Engineer: The target is the bacterial endoribonuclease YbeY: MKEPDLSVHCRVELSDPGWQVDSKALVVLVARIARLIQPEIMAIPGVRHAVAISCYFVPGSQMRELNRDHRGSDSITDMLSFPLGYAAPGTGWVLGDIVICMDAVEGKAISSGNELDDQLAFSLVHSLLHLVGFDHTLEHDRALMEHREEVVFATIAQGHCSHVARRPA

The starting minibinder is: MNLAEIYARIFKRFVEAAISYLEEGDTEKSKIFLKLAEKALKFLKKLLDYEEVKEPRKEVKKLRKIFE

Here is the predicted structure of the unmutated complex.
Amino acid sequence: MKEPDLSVHCRVELSDPGWQVDSKALVVLVARIARLIQPEIMAIPGVRHAVAISCYFVPGSQMRELNRDHRGSDSITDMLSFPLGYAAPGTGWVLGDIVICMDAVEGKAISSGNELDDQLAFSLVHSLLHLVGFDHTLEHDRALMEHREEVVFATIAQGHCSHVARRPA
Amino acid sequence: MNLAEIYARIFKRFVEAAISYLEEGDTEKSKIFLKLAEKALKFLKKLLDYEEVKEPRKEVKKLRKIFE
């Protein structure tokens, strides 16, 4: 019998006026990634077959404050992950929260020579793998995690639809 | 959504996680999330006045008392 696909509840909160985000497309992308890493999610002790993920888009100034407060780094980063991993009545399994700064994602895309949508997708793969790795032995195998990132990202088609655009002034 | 609202949501998530693990008998994970909630509350106190953090303070105090 084939295992049913993971039920994914993704919430998107838009708090960066400099960017337009296609929330429906982003929810689809996050769900695709989560289903590709379903074996890792389902290995979490006590996990439910329904998971919740929240994504918050913030400006660089807020990301800098969050990064300083939570990682001790006075800099802007593309994503901050908050692994949670708990059961919530009516929701299922709260996997975690991701805070996203599109200015930093764009900067990373430019420096890496990647299309913006590809860079966003790769950063999300990394963040979601981080969310599931927090509840397991992270020291187990960083090389294995990096390989898993590459495989998952390669499975997701590169730069085929726009999820984000810089908002016109 | 401003920084205070972000921290308030992070705080609420950490408190919920601490309660969930406490109810399941995992006191070690519950304590970890309580410490994270306390850290988030510290940053909320920098951004909000006393009346705005009164209820978050009470929530943390209740949880801390369980482990004392």
């Amino acid at each position: 019998m084939k295992e049913p696909d993971l039920s994914v509840h993704c919430r998107v909160e838009l708090s960066d006026p400099g960017w337009q985000v296609d929330s429906k497309a982003l929810v689809v992308l996050v769900a695709r990634i989560a289903r590709l890493i379903q074996p890792e999610i389902m290995a979490i002790p006590g996990v439910r077959h329904a998971v919740a993920i929240s994504c918050y888009f913030v400006p660089g100034s807020q990301m800098r404050e969050l990064n300083r407060d939570h990682r001790g780094s006075d800099s802007i980063t593309d994503m901050l992950s908050f692994p949670l991993g708990y059961a919530a009545p009516g929701t299922g399994w709260v996997l975690g929260d991701i805070v996203i700064c599109m200015d930093a994602v764009e900067g990373k895309a430019i420096s890496s020579g990647n299309e913006l949508d590809d860079q966003l997708a790769f950063s999300l793969v990394h963040s979601l793998l981080h969310l599931v790795g927090f509840d397991h032995t992270l020291e187990h195998d960083r090389a294995l995690m990096e390989h898993r990132e590459e495989v998952v990202f390669a499975t997701i088609a590169q730069g085929h639809c726009s999820h984000v655009a810089r908002r016109p002034a | 959504m401003n920084l205070a609202e972000i921290y308030a949501r992070i705080f609420k998530r950490f408190v919920e996680a601490a309660i969930s693990y406490l109810e399941e008998g995992d006191t070690e994970k519950s304590k970890i999330f309580l410490k994270l909630a306390e850290k988030a509350l510290k940053f909320l106190k920098k951004l909000l006045d006393y009346e705005e953090v009164k209820e978050p303070r009470k929530e943390v105090k209740k949880l801390r008392k369980i482990f004392e």

Analyst: All structures and binding outcomes here are computational predictions, and none has been measured.

Engineer: What does Arg9→Met do in the binder's first helix?

Analyst: Predicted binding is essentially unchanged, so the starting sequence remains the working design. Arg9 forms a salt bridge with the target's Glu13 but also sits near its positively charged Arg11. Methionine gives up both the attraction and the repulsion, which may cancel, and keeps the contact with the target's Tyr56.

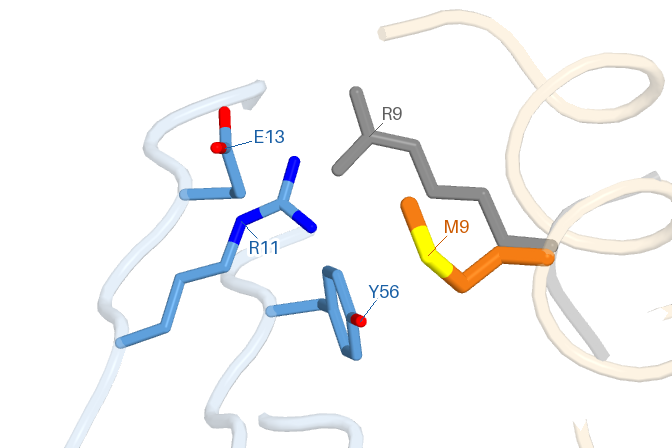
Arg9→Met is shown with the old side chain in gray, the new one in orange, and target residues Arg11, Glu13 and Tyr56 in blue. The close-ups each come from a single predicted structure, whose polar contacts are dashed; the text goes by what most predictions agree on, which may be fewer bonds.

Engineer: And Arg13→Ile, one turn along?

Analyst: Predicted affinity decreases sharply, and no reliable complex emerges. The binder's Arg13 hydrogen-bonds to Ser54, lies against Leu84 and forms a salt bridge with Asp97 on the target. Isoleucine can supply neither polar interaction, which probably explains the loss.

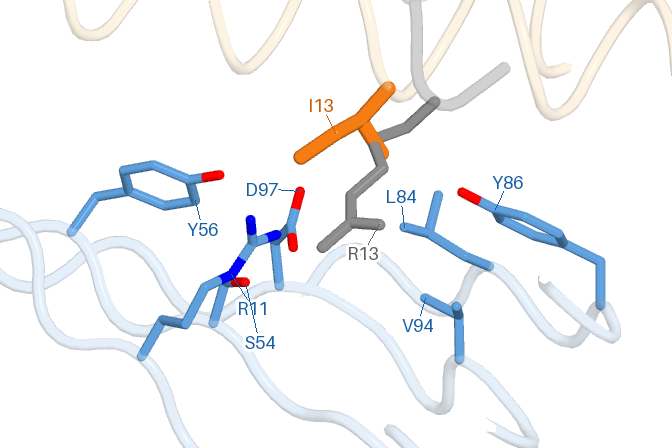
Arg13→Ile is shown with target residues including Ser54, Leu84 and Asp97.

Engineer: What about Lys39→His in the second helix?

Analyst: It is predicted to destabilize the complex severely, leaving the binder's placement uncertain. Lysine donates a hydrogen bond to the backbone of the target's Asp69. The shorter, mostly neutral histidine may not reach it, though one bond hardly explains so large an effect.

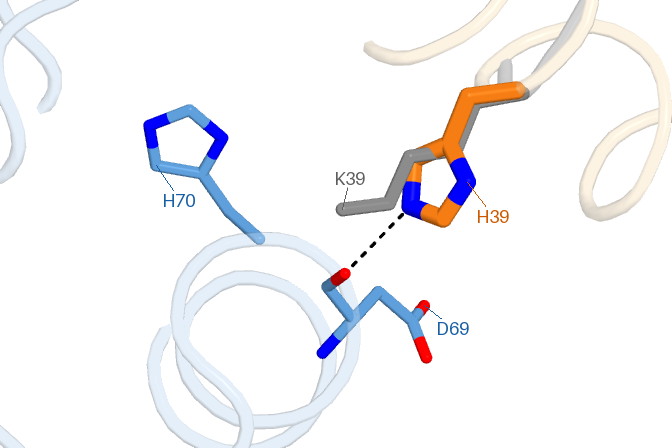
Lys39→His is shown with the target's Asp69 and His70.

Engineer: How does Asn2→Tyr fare in the N-terminal loop?

Analyst: The variant is predicted to bind far more weakly, with no dependable binding mode. Asn2 only grazes the target's Gln62, so its contacts don't account for this result.

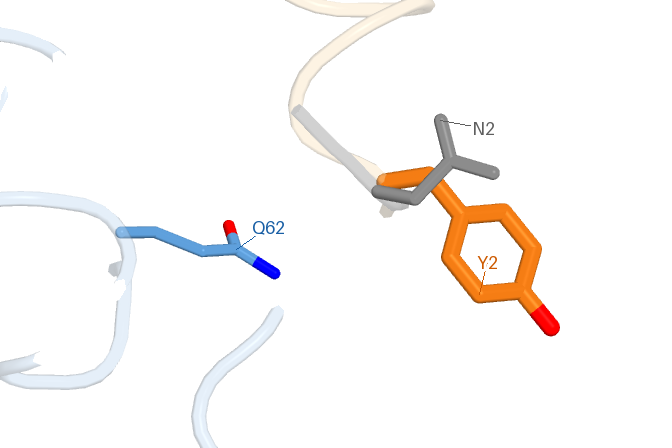
Asn2→Tyr is shown beside the target's Gln62.

Engineer: Back in the first helix, what comes of Ala17→Val?

Analyst: Predicted binding is greatly reduced, and the binder has no clear docking position. Alanine's methyl group rests against the target's Tyr86. Branched valine may crowd that ring, and it is also less suited to a helix.

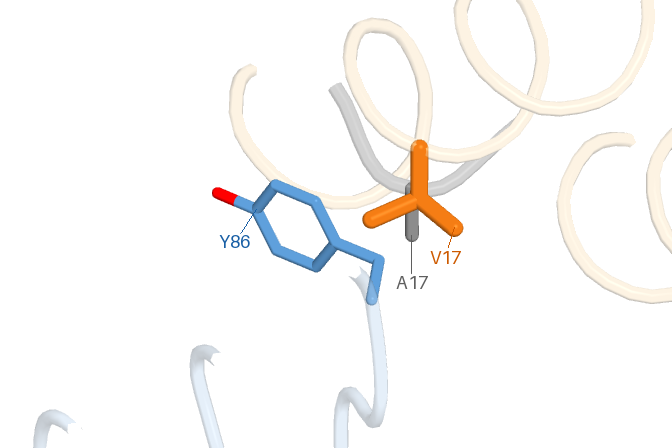
Ala17→Val is shown with the target's Tyr86.

Engineer: What happens with Leu3→Tyr, at the start of that helix?

Analyst: It is predicted to impair binding heavily, and the modelled arrangement becomes unreliable. Leucine nestles against Gln62, Glu65 and Leu66 on a target helix. A long, rigid aromatic side chain probably fits that surface poorly.

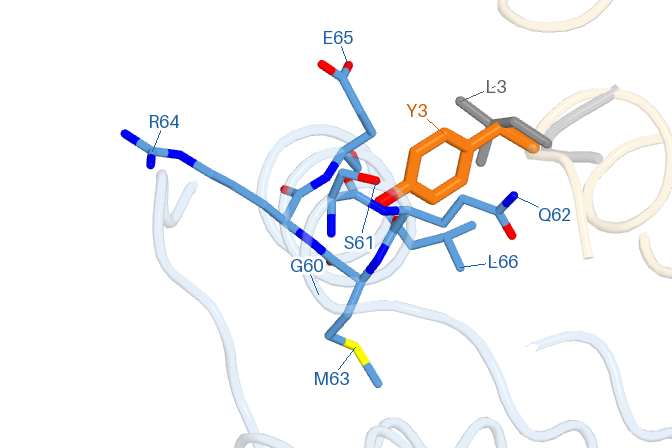
Leu3→Tyr is overlaid on the working design's pose, near target residues including Gln62, Glu65 and Leu66.

Engineer: And Arg13→Gln?

Analyst: Again predicted affinity falls steeply, without a trustworthy complex. Glutamine can form hydrogen bonds, but it is shorter than arginine and has no charge to pair with the target's Asp97. Polarity alone seems insufficient here.

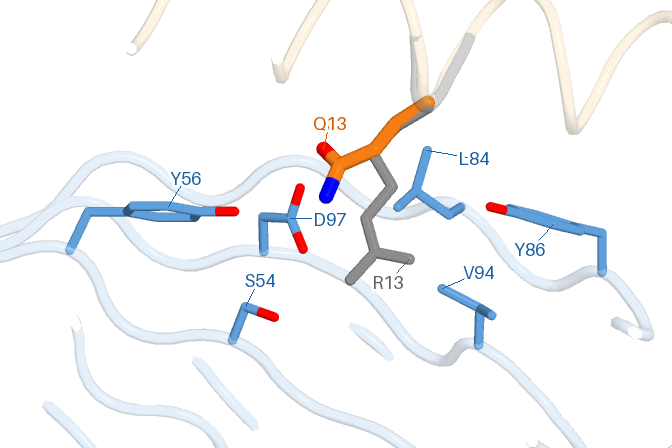
Arg13→Gln is overlaid on the working design's pose, with target residues including Ser54, Leu84 and Asp97.

Engineer: What does Glu16→Leu do, further along the first helix?

Analyst: Much weaker binding is predicted, and the binder's position is unresolved. Glu16 both lies against the target's Tyr86 and hydrogen-bonds to it. Leucine offers nonpolar surface but no hydrogen-bonding group, suggesting that the polar interaction matters.

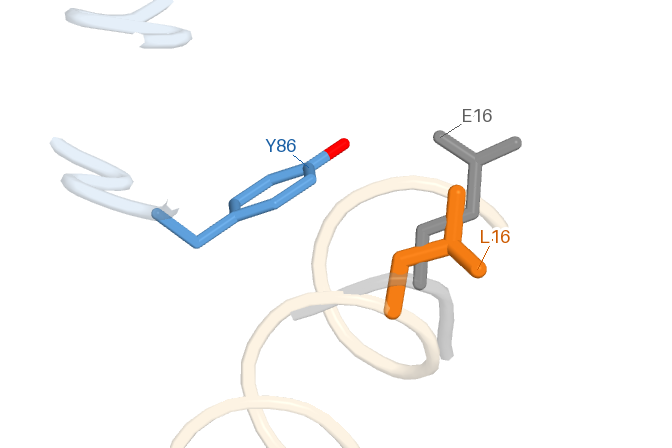
Glu16→Leu is shown with the target's Tyr86.

Engineer: How about Leu3→Ala?

Analyst: This variant is predicted to bind more weakly. Alanine still touches the target's Glu65, and its backbone hydrogen-bonds to Gln62, but the contact with Leu66 disappears. The binder's Tyr7 also trades its hydrogen bond to Asp69 for one to the backbone of Leu66. Lost hydrophobic contact is a plausible cause.

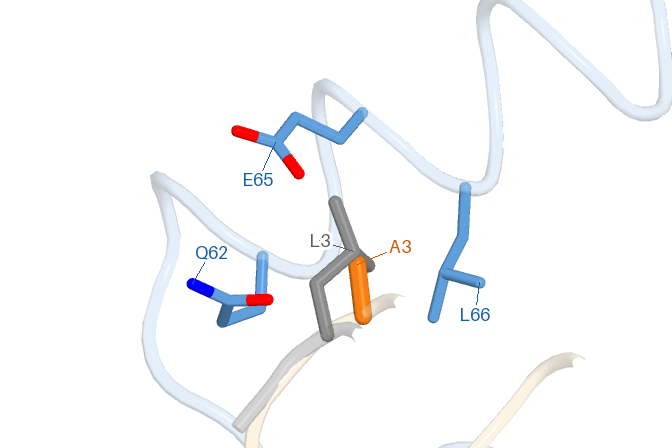
Leu3→Ala is shown with the target's Gln62, Glu65 and Leu66.

Engineer: And Ile10→Ser, in the middle of the first helix?

Analyst: The change is predicted to destabilize the complex greatly, and no convincing fit is found. Isoleucine sits against the target's Phe82. Small, polar serine would probably leave that hydrophobic ring poorly covered.

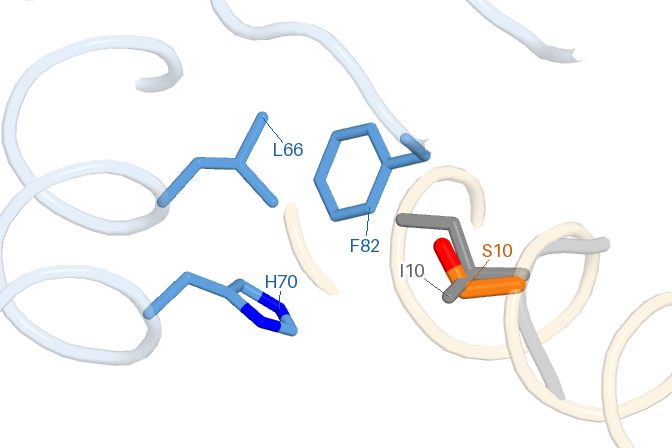
Ile10→Ser is overlaid on the working design's pose, with the target's Leu66, His70 and Phe82.

Engineer: What comes of Glu16→Ser?

Analyst: Predicted binding is sharply reduced, with the docking left in doubt. Serine can hydrogen-bond but may be too short to reach the target's Tyr86 or cover its ring. Taken with the leucine result, this suggests the position needs both length and a polar tip.

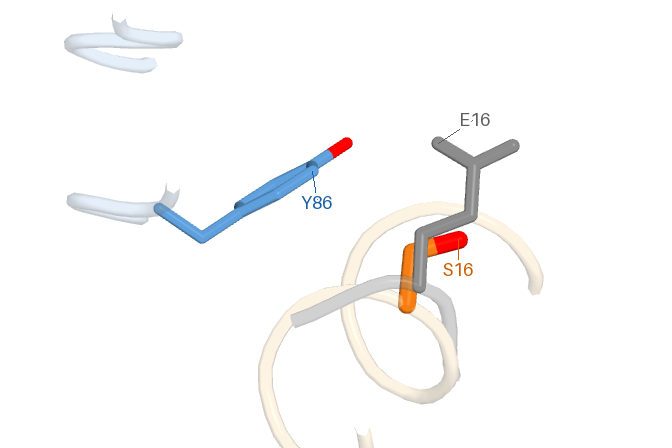
Glu16→Ser is shown with the target's Tyr86.

Engineer: What about Leu3→Asp?

Analyst: Predicted affinity decreases a great deal, and there is no credible bound structure. Aspartate would remove leucine's hydrophobic surface from the target's Leu66 and put a negative charge near Glu65. That added repulsion may be why it fares worse than alanine.

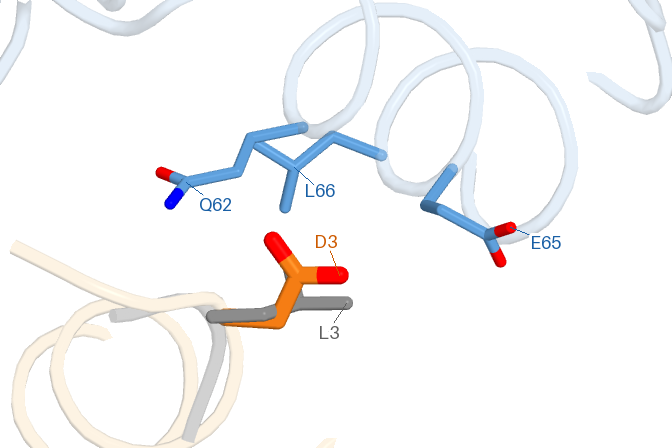
Leu3→Asp is overlaid on the working design's pose, with the target's Gln62, Glu65 and Leu66.

Engineer: And Leu3→Asn?

Analyst: It is predicted to impair binding, though less than aspartate does. Asparagine touches the target's Gln62 and hydrogen-bonds to both Gln62 and Glu65, but loses Leu66. The new bonds apparently fail to make up for leucine's nonpolar fit.

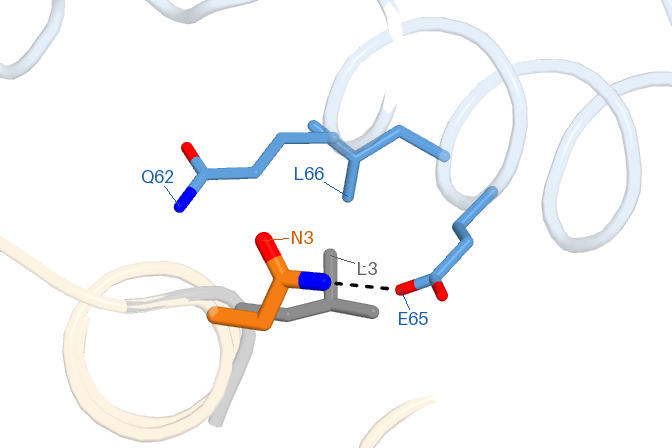
Leu3→Asn is shown with the target's Gln62, Glu65 and Leu66.

Engineer: What does Phe14→Tyr do in the first helix?

Analyst: The variant is predicted to bind more tightly and becomes the working design. Both rings lie against the target's Leu84, so the hydrophobic contact is preserved. The added hydroxyl makes no evident hydrogen bond to the target, and the contacts leave the gain unexplained.

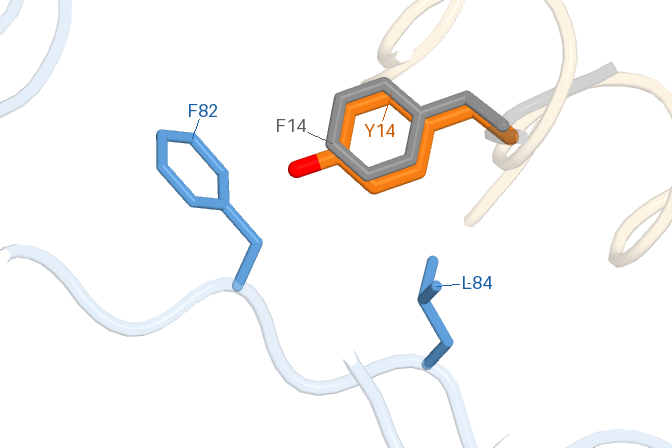
Phe14→Tyr is shown with the target's Phe82 and Leu84.

Engineer: With Tyr14 in place, how does Ala17→Leu fare?

Analyst: Predicted binding is far weaker, and the complex cannot be modelled with confidence. Leucine suits helices well, so its failure alongside valine's points toward limited room where alanine meets the target's Tyr86.

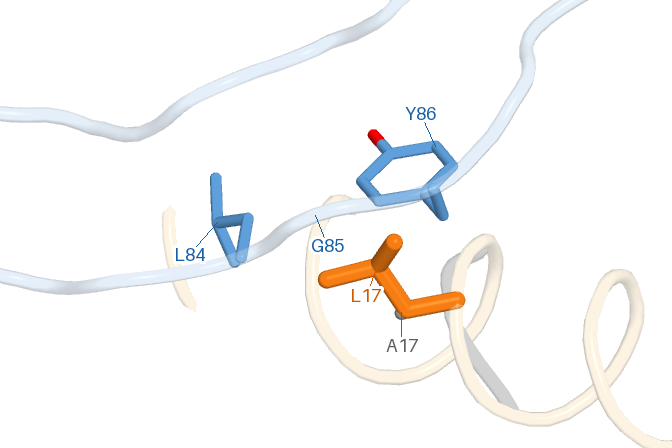
Ala17→Leu is overlaid on the working design's pose, with the target's Leu84, Gly85 and Tyr86.

Engineer: And Tyr7→Gln, earlier in the same helix?

Analyst: Predicted affinity increases substantially, and Gln7 joins Tyr14 in the working design. Tyr7 lies against the target's Leu66, Asp69 and His70, hydrogen-bonding to Asp69. Glutamine keeps the Leu66 contact and hydrogen-bonds to both Asp69 and His70, as its amide can both donate and accept.

Elsewhere, the binder's Ile10 gains contact with His70, its Arg13 fits more closely against Asp97, and its Glu24 forms a salt bridge with the target's Arg48. The slimmer side chain may let the whole helix settle better.

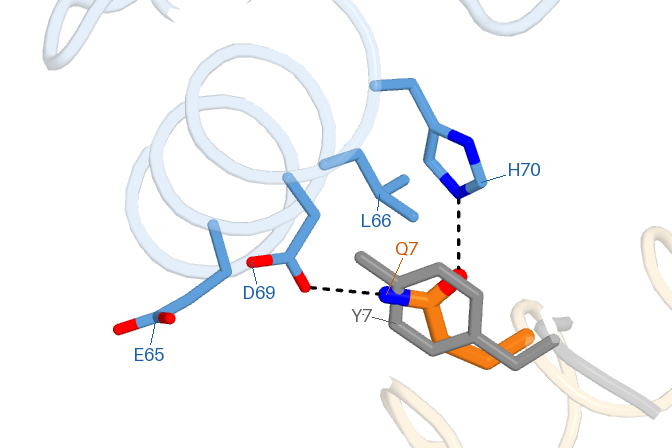
Tyr7→Gln is shown with the target's Glu65, Leu66, Asp69 and His70.

Engineer: What happens with Ala17→Lys on that design?

Analyst: It is predicted to destabilize the complex severely, with no well-defined placement for the binder. Lysine is flexible, but much longer than alanine and charged. Like valine and leucine, it probably needs more space than the target's Tyr86 leaves.

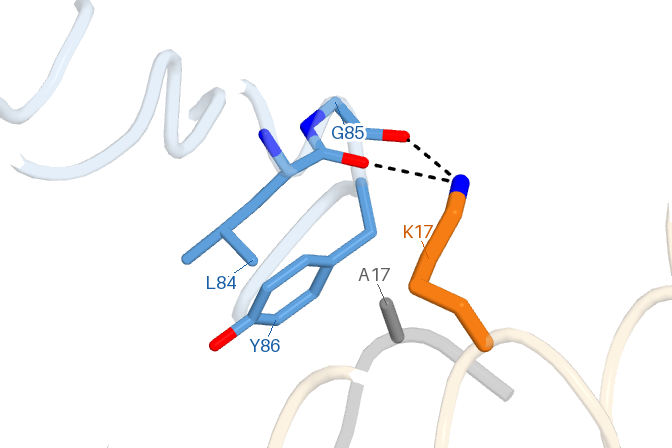
Ala17→Lys is shown with the target's Leu84, Gly85 and Tyr86.

Engineer: And Arg13→Tyr?

Analyst: Predicted binding is greatly reduced, and the bound arrangement is uncertain. Arginine hydrogen-bonds to the target's Ser54, lies against Leu84 and Asp97, and pairs with Asp97's charge. Tyrosine offers bulk and a hydroxyl but, like isoleucine and glutamine, lacks the positive charge that seems to matter here.

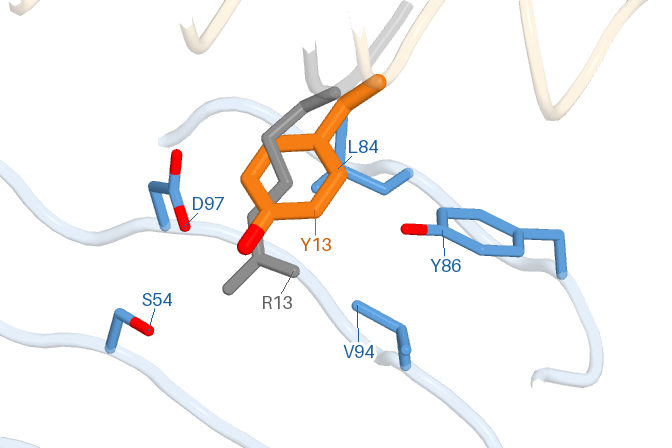
Arg13→Tyr is shown with target residues including Ser54, Leu84 and Asp97.

Engineer: Which design comes out best overall?

Analyst: The one carrying Phe14→Tyr and Tyr7→Gln, which has a confidently modelled interface and is predicted to bind far more tightly than the start. Its sequence is: MNLAEIQARIFKRYVEAAISYLEEGDTEKSKIFLKLAEKALKFLKKLLDYEEVKEPRKEVKKLRKIFE

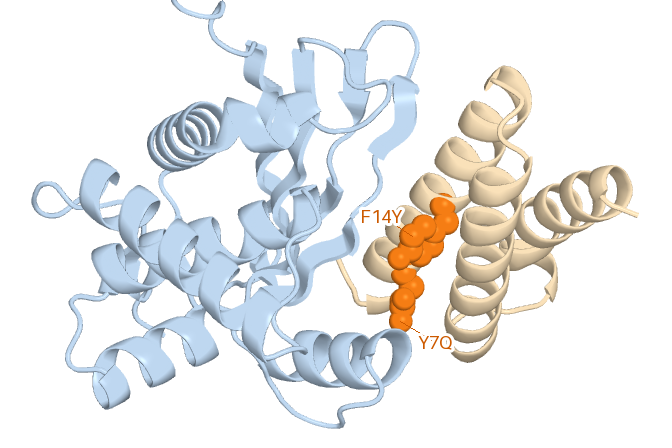
The final complex is shown with the target in pale blue, the binder in pale orange, and the changed side chains, Gln7 and Tyr14, as orange spheres.

Engineer: So what does this target want from a binder?

Analyst: The predictions favor a helix with hydrophobic side chains meeting the target's Leu66, Phe82 and Leu84, and well-placed polar groups around them. On the binder, that means leucine at position 3, isoleucine at 10, and tyrosine over phenylalanine at 14. Position 7 favors glutamine, bonding to the target's Asp69 and His70, while position 13 favors arginine, reaching Ser54 and Asp97. Against the target's Tyr86, the preference is for glutamate at 16 and a small alanine at 17.

Position 9 tolerates methionine, whereas Asn2 and Lys39 are best left alone, though their contacts don't fully show why. The predictions argue against enlarging position 17, removing the charge at 13, shortening 16 or making it nonpolar, shrinking 10 to a polar residue, and putting a small, polar, acidic or aromatic side chain at 3.